# Tuning an antibody against a helix-turn-helix protein

The starting design is an antibody Fv that sits across the helices and loops of an HTH domain-containing protein from Lachnospiraceae. Its structures are computed, and every binding effect described here is a model's judgment rather than a measurement.

Target: MKGKKYFRVLYMYDQMKAGKVVVTTDAINMFDVDRRTIQRDLNEIRCYLADRKVLDGTVTDMVVYDKSKGGYILKEVA

Starting design: VH: EVQLVESGGGLVQPGGSLRLSCATSGFTSDDYYMSWVRQAPGKGLVWIGEVTSDESEKNYTPSLKDQFTISRDNAKNTLYLQMNSLRAEDTAVYYCTRYEIDIINFILTVREYWGQGTLVTVSS VL: DIQMTQSPSSLSASVGDRVTITCRASQDVEDDLNWYQQKPGKAPKLLIYYADKLESGVPSRFSGSGSGTDFTFTISSLQPEDIATYYCQQDLTKINTFGQGTKLEIK

Folding the sequences together gives this model.
Amino acid sequence: MKGKKYFRVLYMYDQMKAGKVVVTTDAINMFDVDRRTIQRDLNEIRCYLADRKVLDGTVTDMVVYDKSKGGYILKEVA
Amino acid sequence: EVQLVESGGGLVQPGGSLRLSCATSGFTSDDYYMSWVRQAPGKGLVWIGEVTSDESEKNYTPSLKDQFTISRDNAKNTLYLQMNSLRAEDTAVYYCTRYEIDIINFILTVREYWGQGTLVTVSS
Amino acid sequence: DIQMTQSPSSLSASVGDRVTITCRASQDVEDDLNWYQQKPGKAPKLLIYYADKLESGVPSRFSGSGSGTDFTFTISSLQPEDIATYYCQQDLTKINTFGQGTKLEIK
Repeated sequence: MKGKKYFRVLYMYDQMKAGKVVVTTDAINMFDVDRRTIQRDLNEIRCYLADRKVLDGTVTDMVVYDKSKGGYILKEVA
Repeated sequence: EVQLVESGGGLVQPGGSLRLSCATSGFTSDDYYMSWVRQAPGKGLVWIGEVTSDESEKNYTPSLKDQFTISRDNAKNTLYLQMNSLRAEDTAVYYCTRYEIDIINFILTVREYWGQGTLVTVSS
Repeated sequence: DIQMTQSPSSLSASVGDRVTITCRASQDVEDDLNWYQQKPGKAPKLLIYYADKLESGVPSRFSGSGSGTDFTFTISSLQPEDIATYYCQQDLTKINTFGQGTKLEIK
């Protein structure tokens, strides 16, 4: 299971939901995958949130890169 | 226009060292990877290693890791490959590559750029 | 590291033919499989990334499919300019690996 896509996507989403910053290099080292793989995984979360907003209507969060924190966070968007 | 230009190849004796350079120009993305790939005459592609744009991560093919070192000079927009203890089997064309990701409206697109290569010949 | 095995090692086909090349990974590489074209005397060129996505400017006759360990590269109607060696590459793991290549010739 280590390094599998569904685990990486869920883990990173849970980290961001808990208010943590997902730093790409930390994820690369944790999951032993390439940077390109992590970037694709994060985009899957974006797609999920966009689709869920259509289905749910109350979802207002989105994955955004925060330059000051050097990583990805969930941020409420209008 | 974007460019990747390798240089520093040439003839070197077995046991010698050589430093290859890859000068980059015209690029605007901050989110990229740089890599080295080699190809011996008449043979396939062999991935050597890669480095992130900020050098926070460097990865190498394990059998080459003790022999090769990748580094960057961001002020000069140049990627380097330091090659040590060279042997005849290291004779190859050496390519640098640049891999960029762009995300527009949640659509992830990739562009990858290759130089034309520089020949390293290790004489027996 | 992950071994990538291409089949066939070489093939000849006629203009207009459908050409299929396969790539097998020794371990699950998910969708992180790229295809490259290298024409004689030139640097390689990325054609397909993430198994099935075409890079900008790549003709639509090229396609990729597969996931996990078994991948397929297809040229739907072979053109004379498609004479090249084709390589797969996995980039799931930090150690990237290329297949050995498939040399495509026109009959």

Residues are numbered sequentially along each chain, without an antibody numbering scheme.

Acidic residues meet the target's arginines: heavy-chain D31 pairs with target R35, while light-chain E30 and D91 pair with target R8 and R36. CDR-H3 lays hydrophobic side chains along the target helix from R36 to A50, and the backbone of light-chain L92 hydrogen-bonds to target D34 and T37.

Each round is compared with the reference, the best design so far. Its substitutions carry forward only if it becomes the new reference.

## Round 1: heavy-chain E50→T, light-chain D28→L and L92→S

What comes of removing two acids and shrinking a CDR-L3 leucine? Predicted affinity decreases, and the model cannot place the variant reliably. Heavy-chain T50 removes a charge lying near the like-charged target D34, and light-chain D28 has no steady contact to lose. Serine may be too small to replace leucine's packing against target T37, though the substitutions cannot be separated.

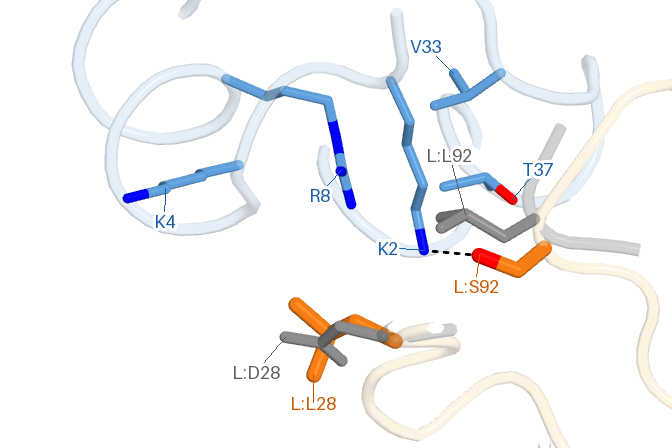
Light-chain L92→S and D28→L with target K2, K4, R8, V33 and T37; close-ups show old side chains in gray, new ones in orange and the target in blue. Only one of the repeated predictions is pictured each time, with dashes for its possible hydrogen bonds; the text counts only contacts that most of the models share.

## Round 2: heavy-chain V110→A, light-chain L92→P

How do an alanine in CDR-H3 and a proline in CDR-L3 fare? The variant is predicted to bind more weakly, and its pose is uncertain. Heavy-chain V110 has no stable contact, so suspicion falls on proline, which lacks an amide hydrogen and constrains a backbone that bonds to target D34 and T37.

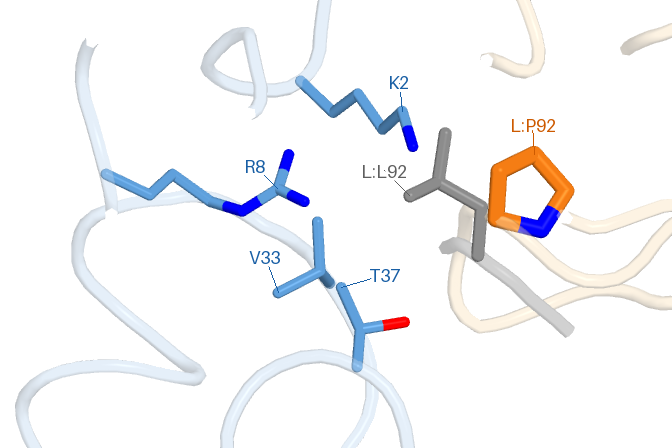
Light-chain L92→P with target K2, R8, V33 and T37.

## Round 3: light-chain Y50→W and T93→N

What about a larger ring in CDR-L2 and an amide in CDR-L3? Predicted affinity decreases, with no dependable pose. In the reference, light-chain Y50 rests against target R40, and T93 only grazes target V33 and D34. Tryptophan may fit poorly beside the arginine, but that is conjecture.

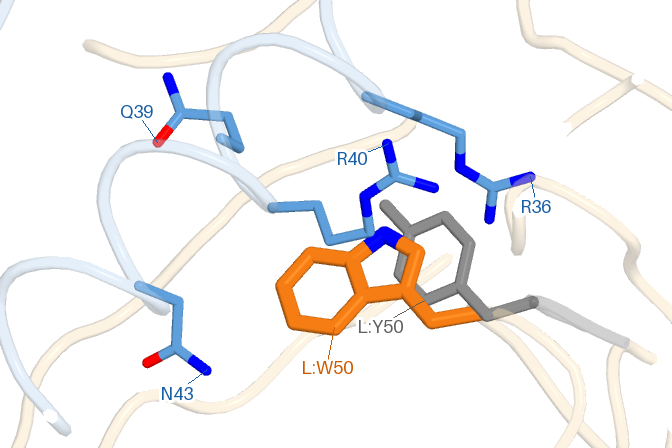
Light-chain Y50→W with target R36, Q39, R40 and N43.

## Round 4: heavy-chain D31→L and L108→R, light-chain K94→Y

What happens when charges change in three loops? Predicted affinity decreases sharply, and the placement becomes unreliable. Leucine cannot reproduce heavy-chain D31's bonds to target R35 and Q39. Arginine brings positive charge to an already basic helix, where heavy-chain L108 meets target N43. Light-chain K94's contacts with target I28 and N29 are also at stake.

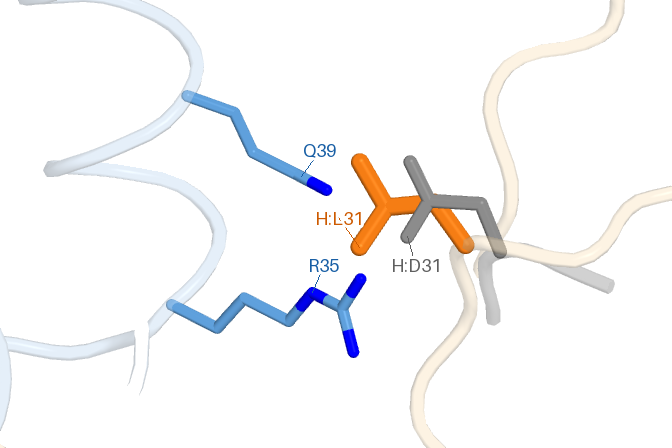
Heavy-chain D31→L with target R35 and Q39, the variant laid onto the earlier design's pose.

## Round 5: heavy-chain S56→Q, D102→H and I107→K

What do new polar side chains in CDR-H2 and CDR-H3 do? Predicted affinity increases, making this the new reference. The new residues' own contacts do not explain it: heavy-chain Q56 and H102 have no steady partners, and K107 just brushes target C47.

Nearby, heavy-chain I101 and I103 gain packing on target R40 and C47, while heavy-chain D31 loses its salt bridge to target R35. CDR-H3 may be settling differently.

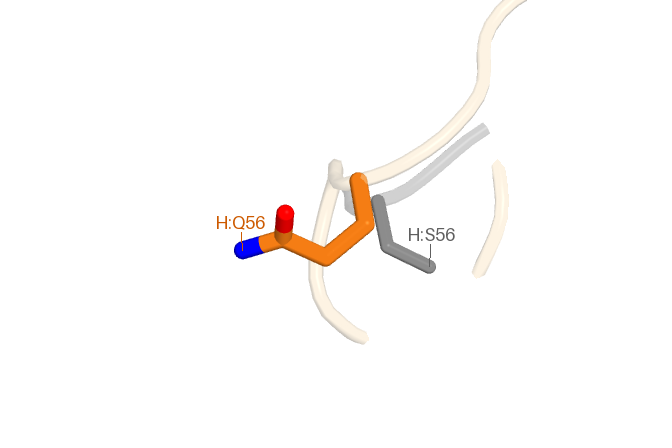
Heavy-chain S56→Q, the old binder laid onto the new pose, with no target residue close enough to draw.

## Round 6: heavy-chain K107→R, light-chain L92→P

How does the CDR-L3 proline fare alongside a lysine-to-arginine swap? This variant is predicted to bind much more weakly and has no convincing pose. The heavy-chain swap preserves charge at a marginal contact. Proline is again the likelier cause, since it could distort the backbone that meets target D34 and T37.

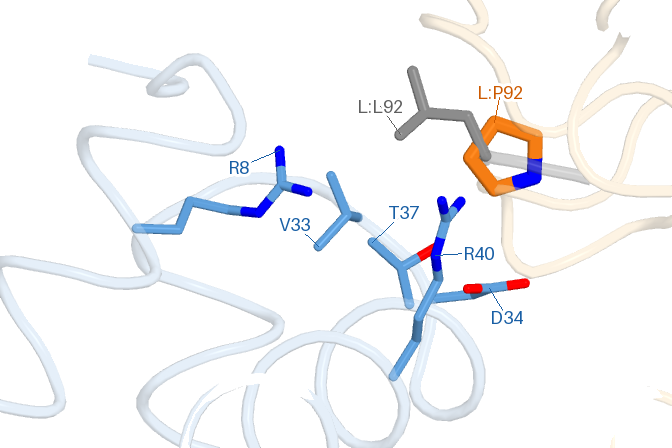
Light-chain L92→P with target R8, V33, D34, T37 and R40.

## Round 7: light-chain D28→S and K94→R

What follows from a serine in CDR-L1 and an arginine in CDR-L3? Predicted affinity decreases. Light-chain R94 makes fuller contact than lysine, packing on target I28 and V33, hydrogen-bonding to N29 and pairing with D32. However, light-chain S28 gives up the salt bridge that aspartate now makes with target K4. That loss, with some lost CDR-H3 packing, may outweigh the gains.

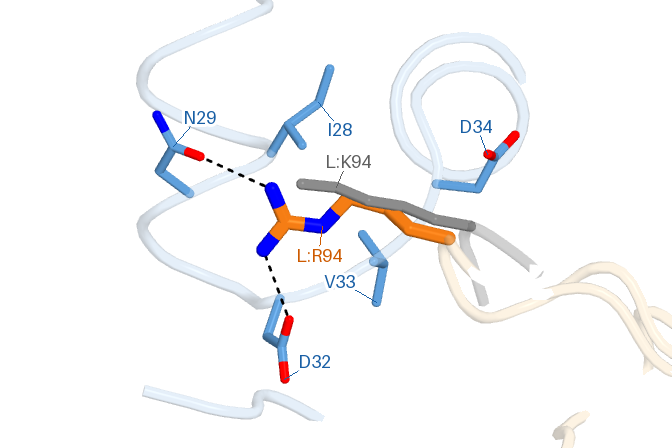
Light-chain K94→R with target I28, N29, D32, V33 and D34.

## Round 8: light-chain E30→D and L92→W

What do a shorter acid and a bulkier hydrophobe bring? A large decrease in predicted affinity, with the pose left in doubt. Aspartate may not span the distance that light-chain E30 covers to target R8, and tryptophan could crowd the spot where light-chain L92 lies against target V33.

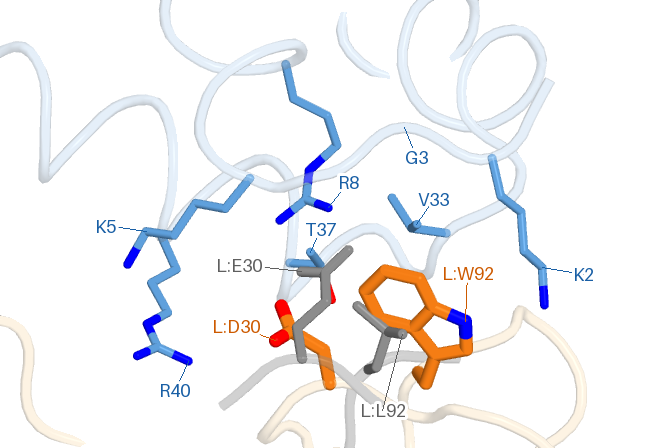
Light-chain L92→W and E30→D with target K5, R8, V33 and T37.

## Round 9: heavy-chain I103→D, light-chain D91→Y and L92→Y

How does an acid in CDR-H3 combine with neighboring tyrosines in CDR-L3? The combination is predicted to bind more weakly, and the pose shifts. Heavy-chain D103 forms a salt bridge with target R46 but sheds isoleucine's packing on N43, R46 and C47. Light-chain Y91 loses aspartate's salt bridge to target R40, and both light-chain positions lose their backbone bonds to target T37. The new ion pair apparently cannot compensate.

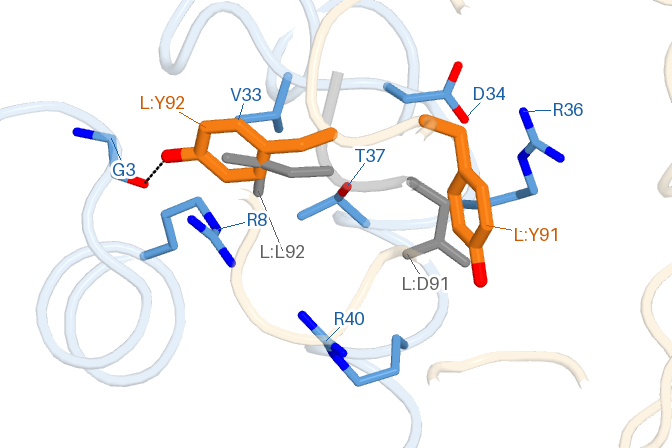
Light-chain L92→Y and D91→Y with target V33, D34, R36, T37 and R40.

## Round 10: heavy-chain K107→G and V110→D, light-chain E30→D

What if the shorter CDR-L1 acid accompanies glycine and aspartate in CDR-H3? Predicted affinity decreases steeply, and no trustworthy pose emerges. Neither heavy-chain position has much target contact, though glycine could loosen the loop. Light-chain E30→D has now appeared in two large declines, suggesting, without isolating it, that reach toward target R8 matters.

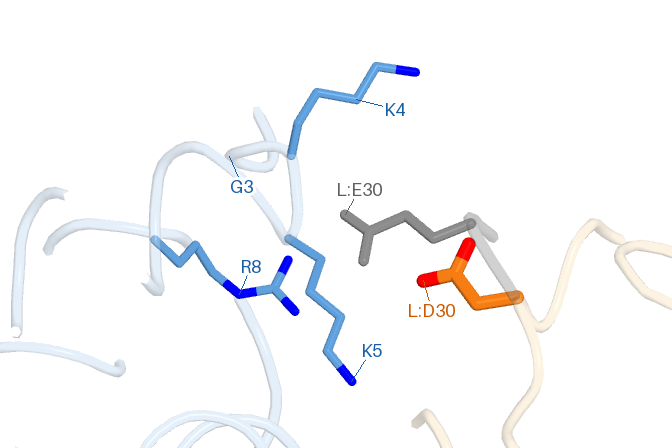
Light-chain E30→D with target G3, K4, K5 and R8.

## Round 11: heavy-chain I103→L and F106→V, light-chain K94→H

What comes of reshaping CDR-H3's hydrophobes and adding a CDR-L3 histidine? Binding is predicted to weaken. Heavy-chain L103 keeps target R46 but loses N43 and C47, and the smaller heavy-chain V106 keeps target A50 but loses V54. Light-chain H94, like lysine, only skims the surface. Thinner packing along the helix is a plausible cause.

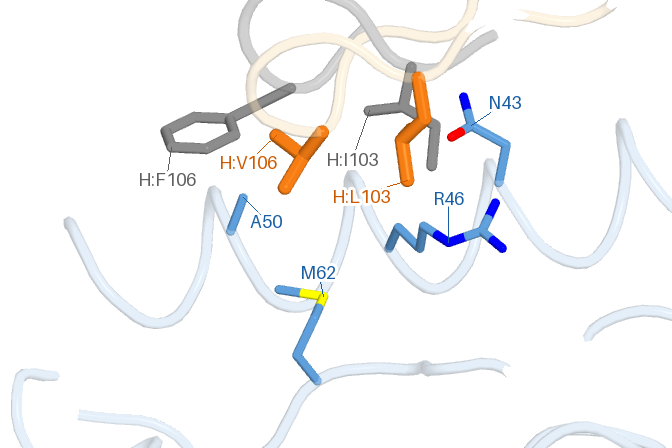
Heavy-chain F106→V and I103→L with target N43, R46, A50 and M62, the old binder laid onto the new pose.

## Round 12: light-chain L92→Y and N96→H

How do tyrosine and histidine fare together in CDR-L3? The design is predicted to bind much more tightly and becomes the reference. Light-chain Y92 preserves leucine's packing on target V33 and its backbone bonds to D34 and T37, while adding a hydrogen bond to the backbone of target G3. Light-chain H96 hydrogen-bonds to target D34, which asparagine hardly reaches. Heavy-chain D31 and Y33 also gain bonds to target Q39.

The same tyrosine appears in round 9, so its value probably depends on its neighbors, and histidine may deserve much of the credit.

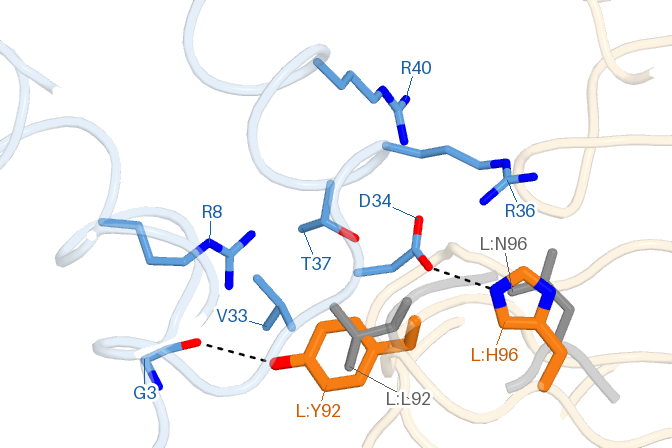
Light-chain L92→Y and N96→H with target G3, V33, D34, R36 and T37.

## Round 13: heavy-chain E57→D, light-chain K94→P

What do a shorter CDR-H2 acid and a proline further along CDR-L3 change? Predicted affinity holds about level, so the reference stays. Heavy-chain D57 retains glutamate's salt bridge to target R35. Light-chain P94 trades lysine's contacts with target I28 and N29 for packing on V33 and D34. Light-chain Y92's bond to target G3 disappears, suggesting that it is not essential.

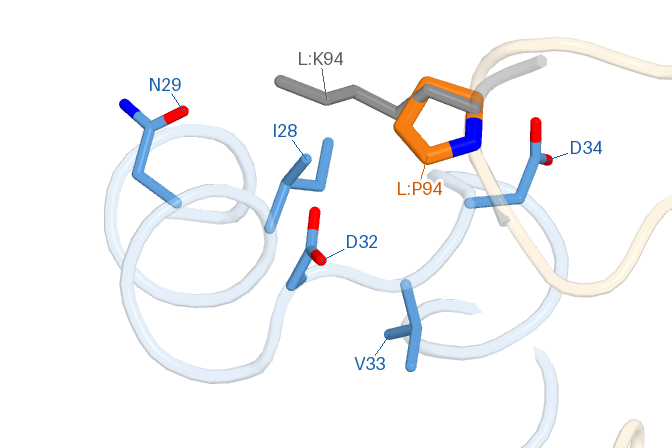
Light-chain K94→P with target I28, N29, V33 and D34.

## Round 14: heavy-chain Y99→F, light-chain T93→P and K94→R

What if CDR-H3 drops a hydroxyl while CDR-L3 takes proline and arginine? Predicted affinity decreases. Heavy-chain F99 still packs on target R36. Light-chain P93 sits closer against the target's V33 and D34, and R94 swaps target I28 and N29 for a salt bridge with D32. These contacts do not explain the decline, though hydrogen bonds to target Q39 and T37 are lost elsewhere.

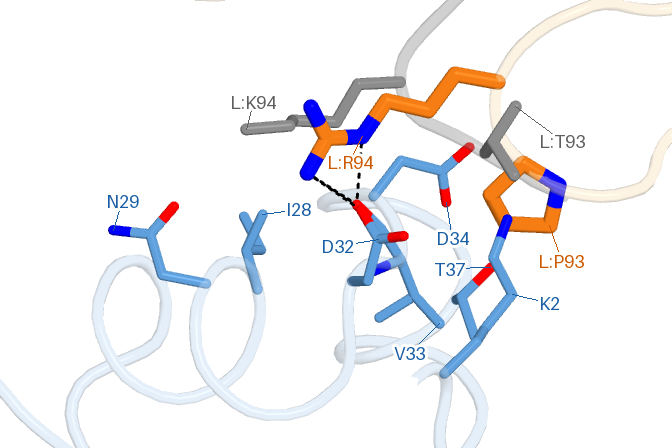
Light-chain K94→R and T93→P with target K2, D32, V33, D34 and T37.

## Round 15: light-chain Y92→D and K94→N

How does CDR-L3 respond to smaller polar residues? The result is predicted to bind far more weakly. Light-chain D92 gains a salt bridge with target K2 and keeps the backbone bond to D34, but loses target G3, V33 and T37. Light-chain N94 no longer reaches target I28 or N29. Since round 13 tolerates losing those last contacts, the tyrosine looks like the greater loss.

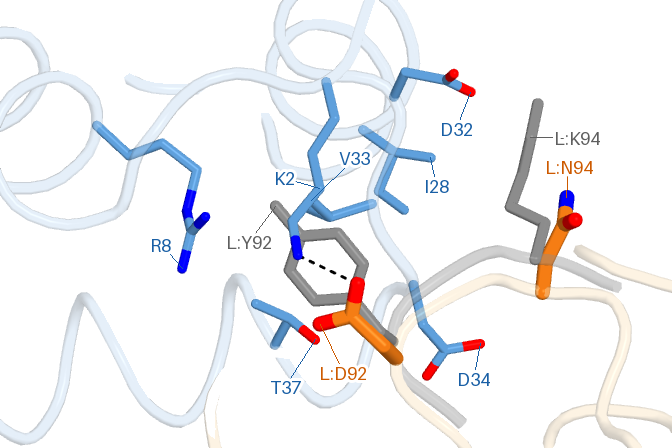
Light-chain Y92→D and K94→N with target K2, I28, V33, D34 and T37.

## Round 16: heavy-chain Y99→D, light-chain K53→R

What about an acid in CDR-H3 and an arginine in CDR-L2? Predicted affinity decreases. Heavy-chain D99 replaces ring packing on target R36 with a salt bridge, while light-chain position 53 remains without a steady partner. Heavy-chain D31 and Y33 lose their bonds to target Q39, so the tyrosine may help position the surrounding loops.

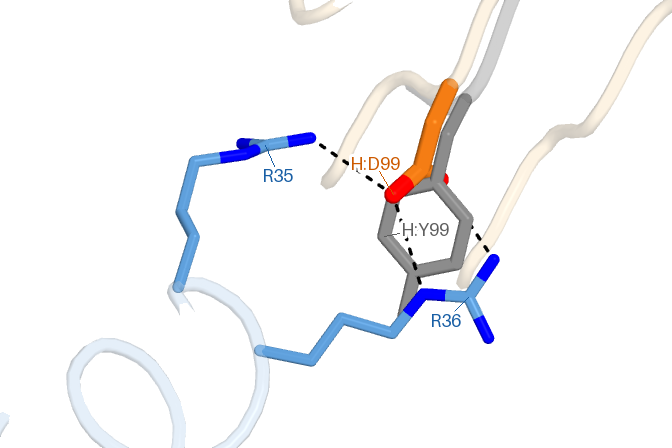
Heavy-chain Y99→D with target R35 and R36, the old binder laid onto the new pose.

## Round 17: heavy-chain E50→W, light-chain D32→Y and H96→R

What happens when two acids become aromatic and histidine becomes arginine? Predicted affinity decreases greatly. Heavy-chain W50 loses the salt bridge to target R36. Light-chain Y32 packs on target T37 and R40 but forfeits aspartate's polar bonds to them. Light-chain R96 gives up the bond to target D34 and sits near the like-charged R36. Together they probably spoil the charge match.

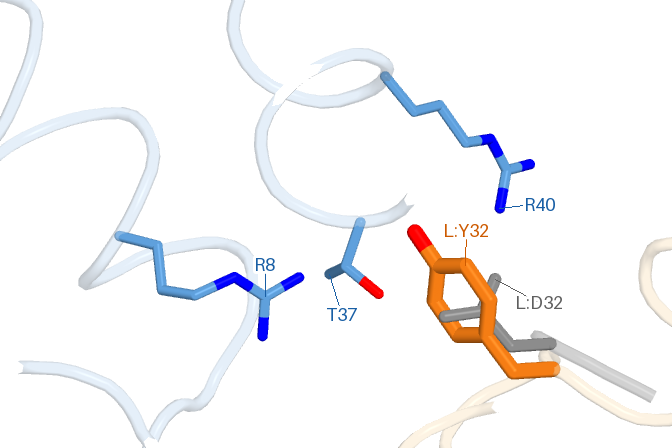
Light-chain D32→Y with target R8, T37 and R40.

## Round 18: heavy-chain Y99→F, light-chain D31→V and Y50→R

How does the CDR-H3 phenylalanine fare with valine in CDR-L1 and arginine in CDR-L2? This design is predicted to bind much more weakly. Heavy-chain F99 keeps its packing on target R36. Light-chain V31 loses the salt bridge to target R40, and light-chain R50 still packs on that arginine but brings a like charge. Attraction has likely turned into repulsion.

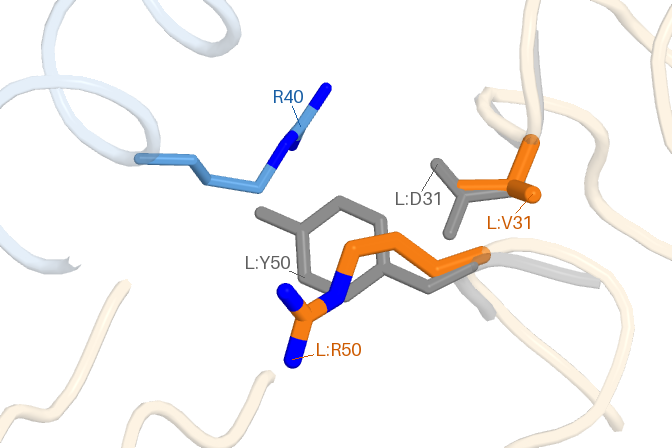
Light-chain Y50→R and D31→V with target R40.

## The final design and what the target wants

The best design comes from round 12 and carries heavy-chain S56→Q, D102→H and I107→K with light-chain L92→Y and N96→H. It is predicted to bind far more tightly than the start, with a confidently modelled interface.

Final design: VH: EVQLVESGGGLVQPGGSLRLSCATSGFTSDDYYMSWVRQAPGKGLVWIGEVTSDEQEKNYTPSLKDQFTISRDNAKNTLYLQMNSLRAEDTAVYYCTRYEIHIINFKLTVREYWGQGTLVTVSS VL: DIQMTQSPSSLSASVGDRVTITCRASQDVEDDLNWYQQKPGKAPKLLIYYADKLESGVPSRFSGSGSGTDFTFTISSLQPEDIATYYCQQDYTKIHTFGQGTKLEIK

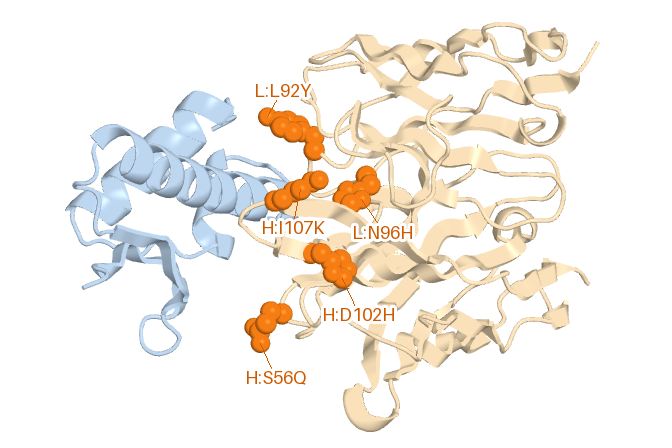
The final complex, with the target in pale blue, the binder in pale orange and side chains that differ from the start as orange spheres.

Because every round combines substitutions, preferences at single positions are inferences. The predictions favor acids facing the target's basic residues: light-chain D28 for target K4, light-chain E30 for target R8, light-chain D31 and D32 for target R40, heavy-chain E50 for target R36, and either acid at heavy-chain position 57 for target R35.

In CDR-L3, they favor keeping D91 and pairing Y92 with H96, which engages target V33, D34 and T37. Along the helix, they favor bulky hydrophobes at heavy-chain I103 and F106, tyrosine at heavy-chain position 99 against target R36, and hydrogen bonds from heavy-chain D31 and Y33 to target Q39.

They argue against proline or small side chains at light-chain position 92, shortening light-chain E30, placing positive charge beside target R36 or R40, and giving up established packing for a new salt bridge.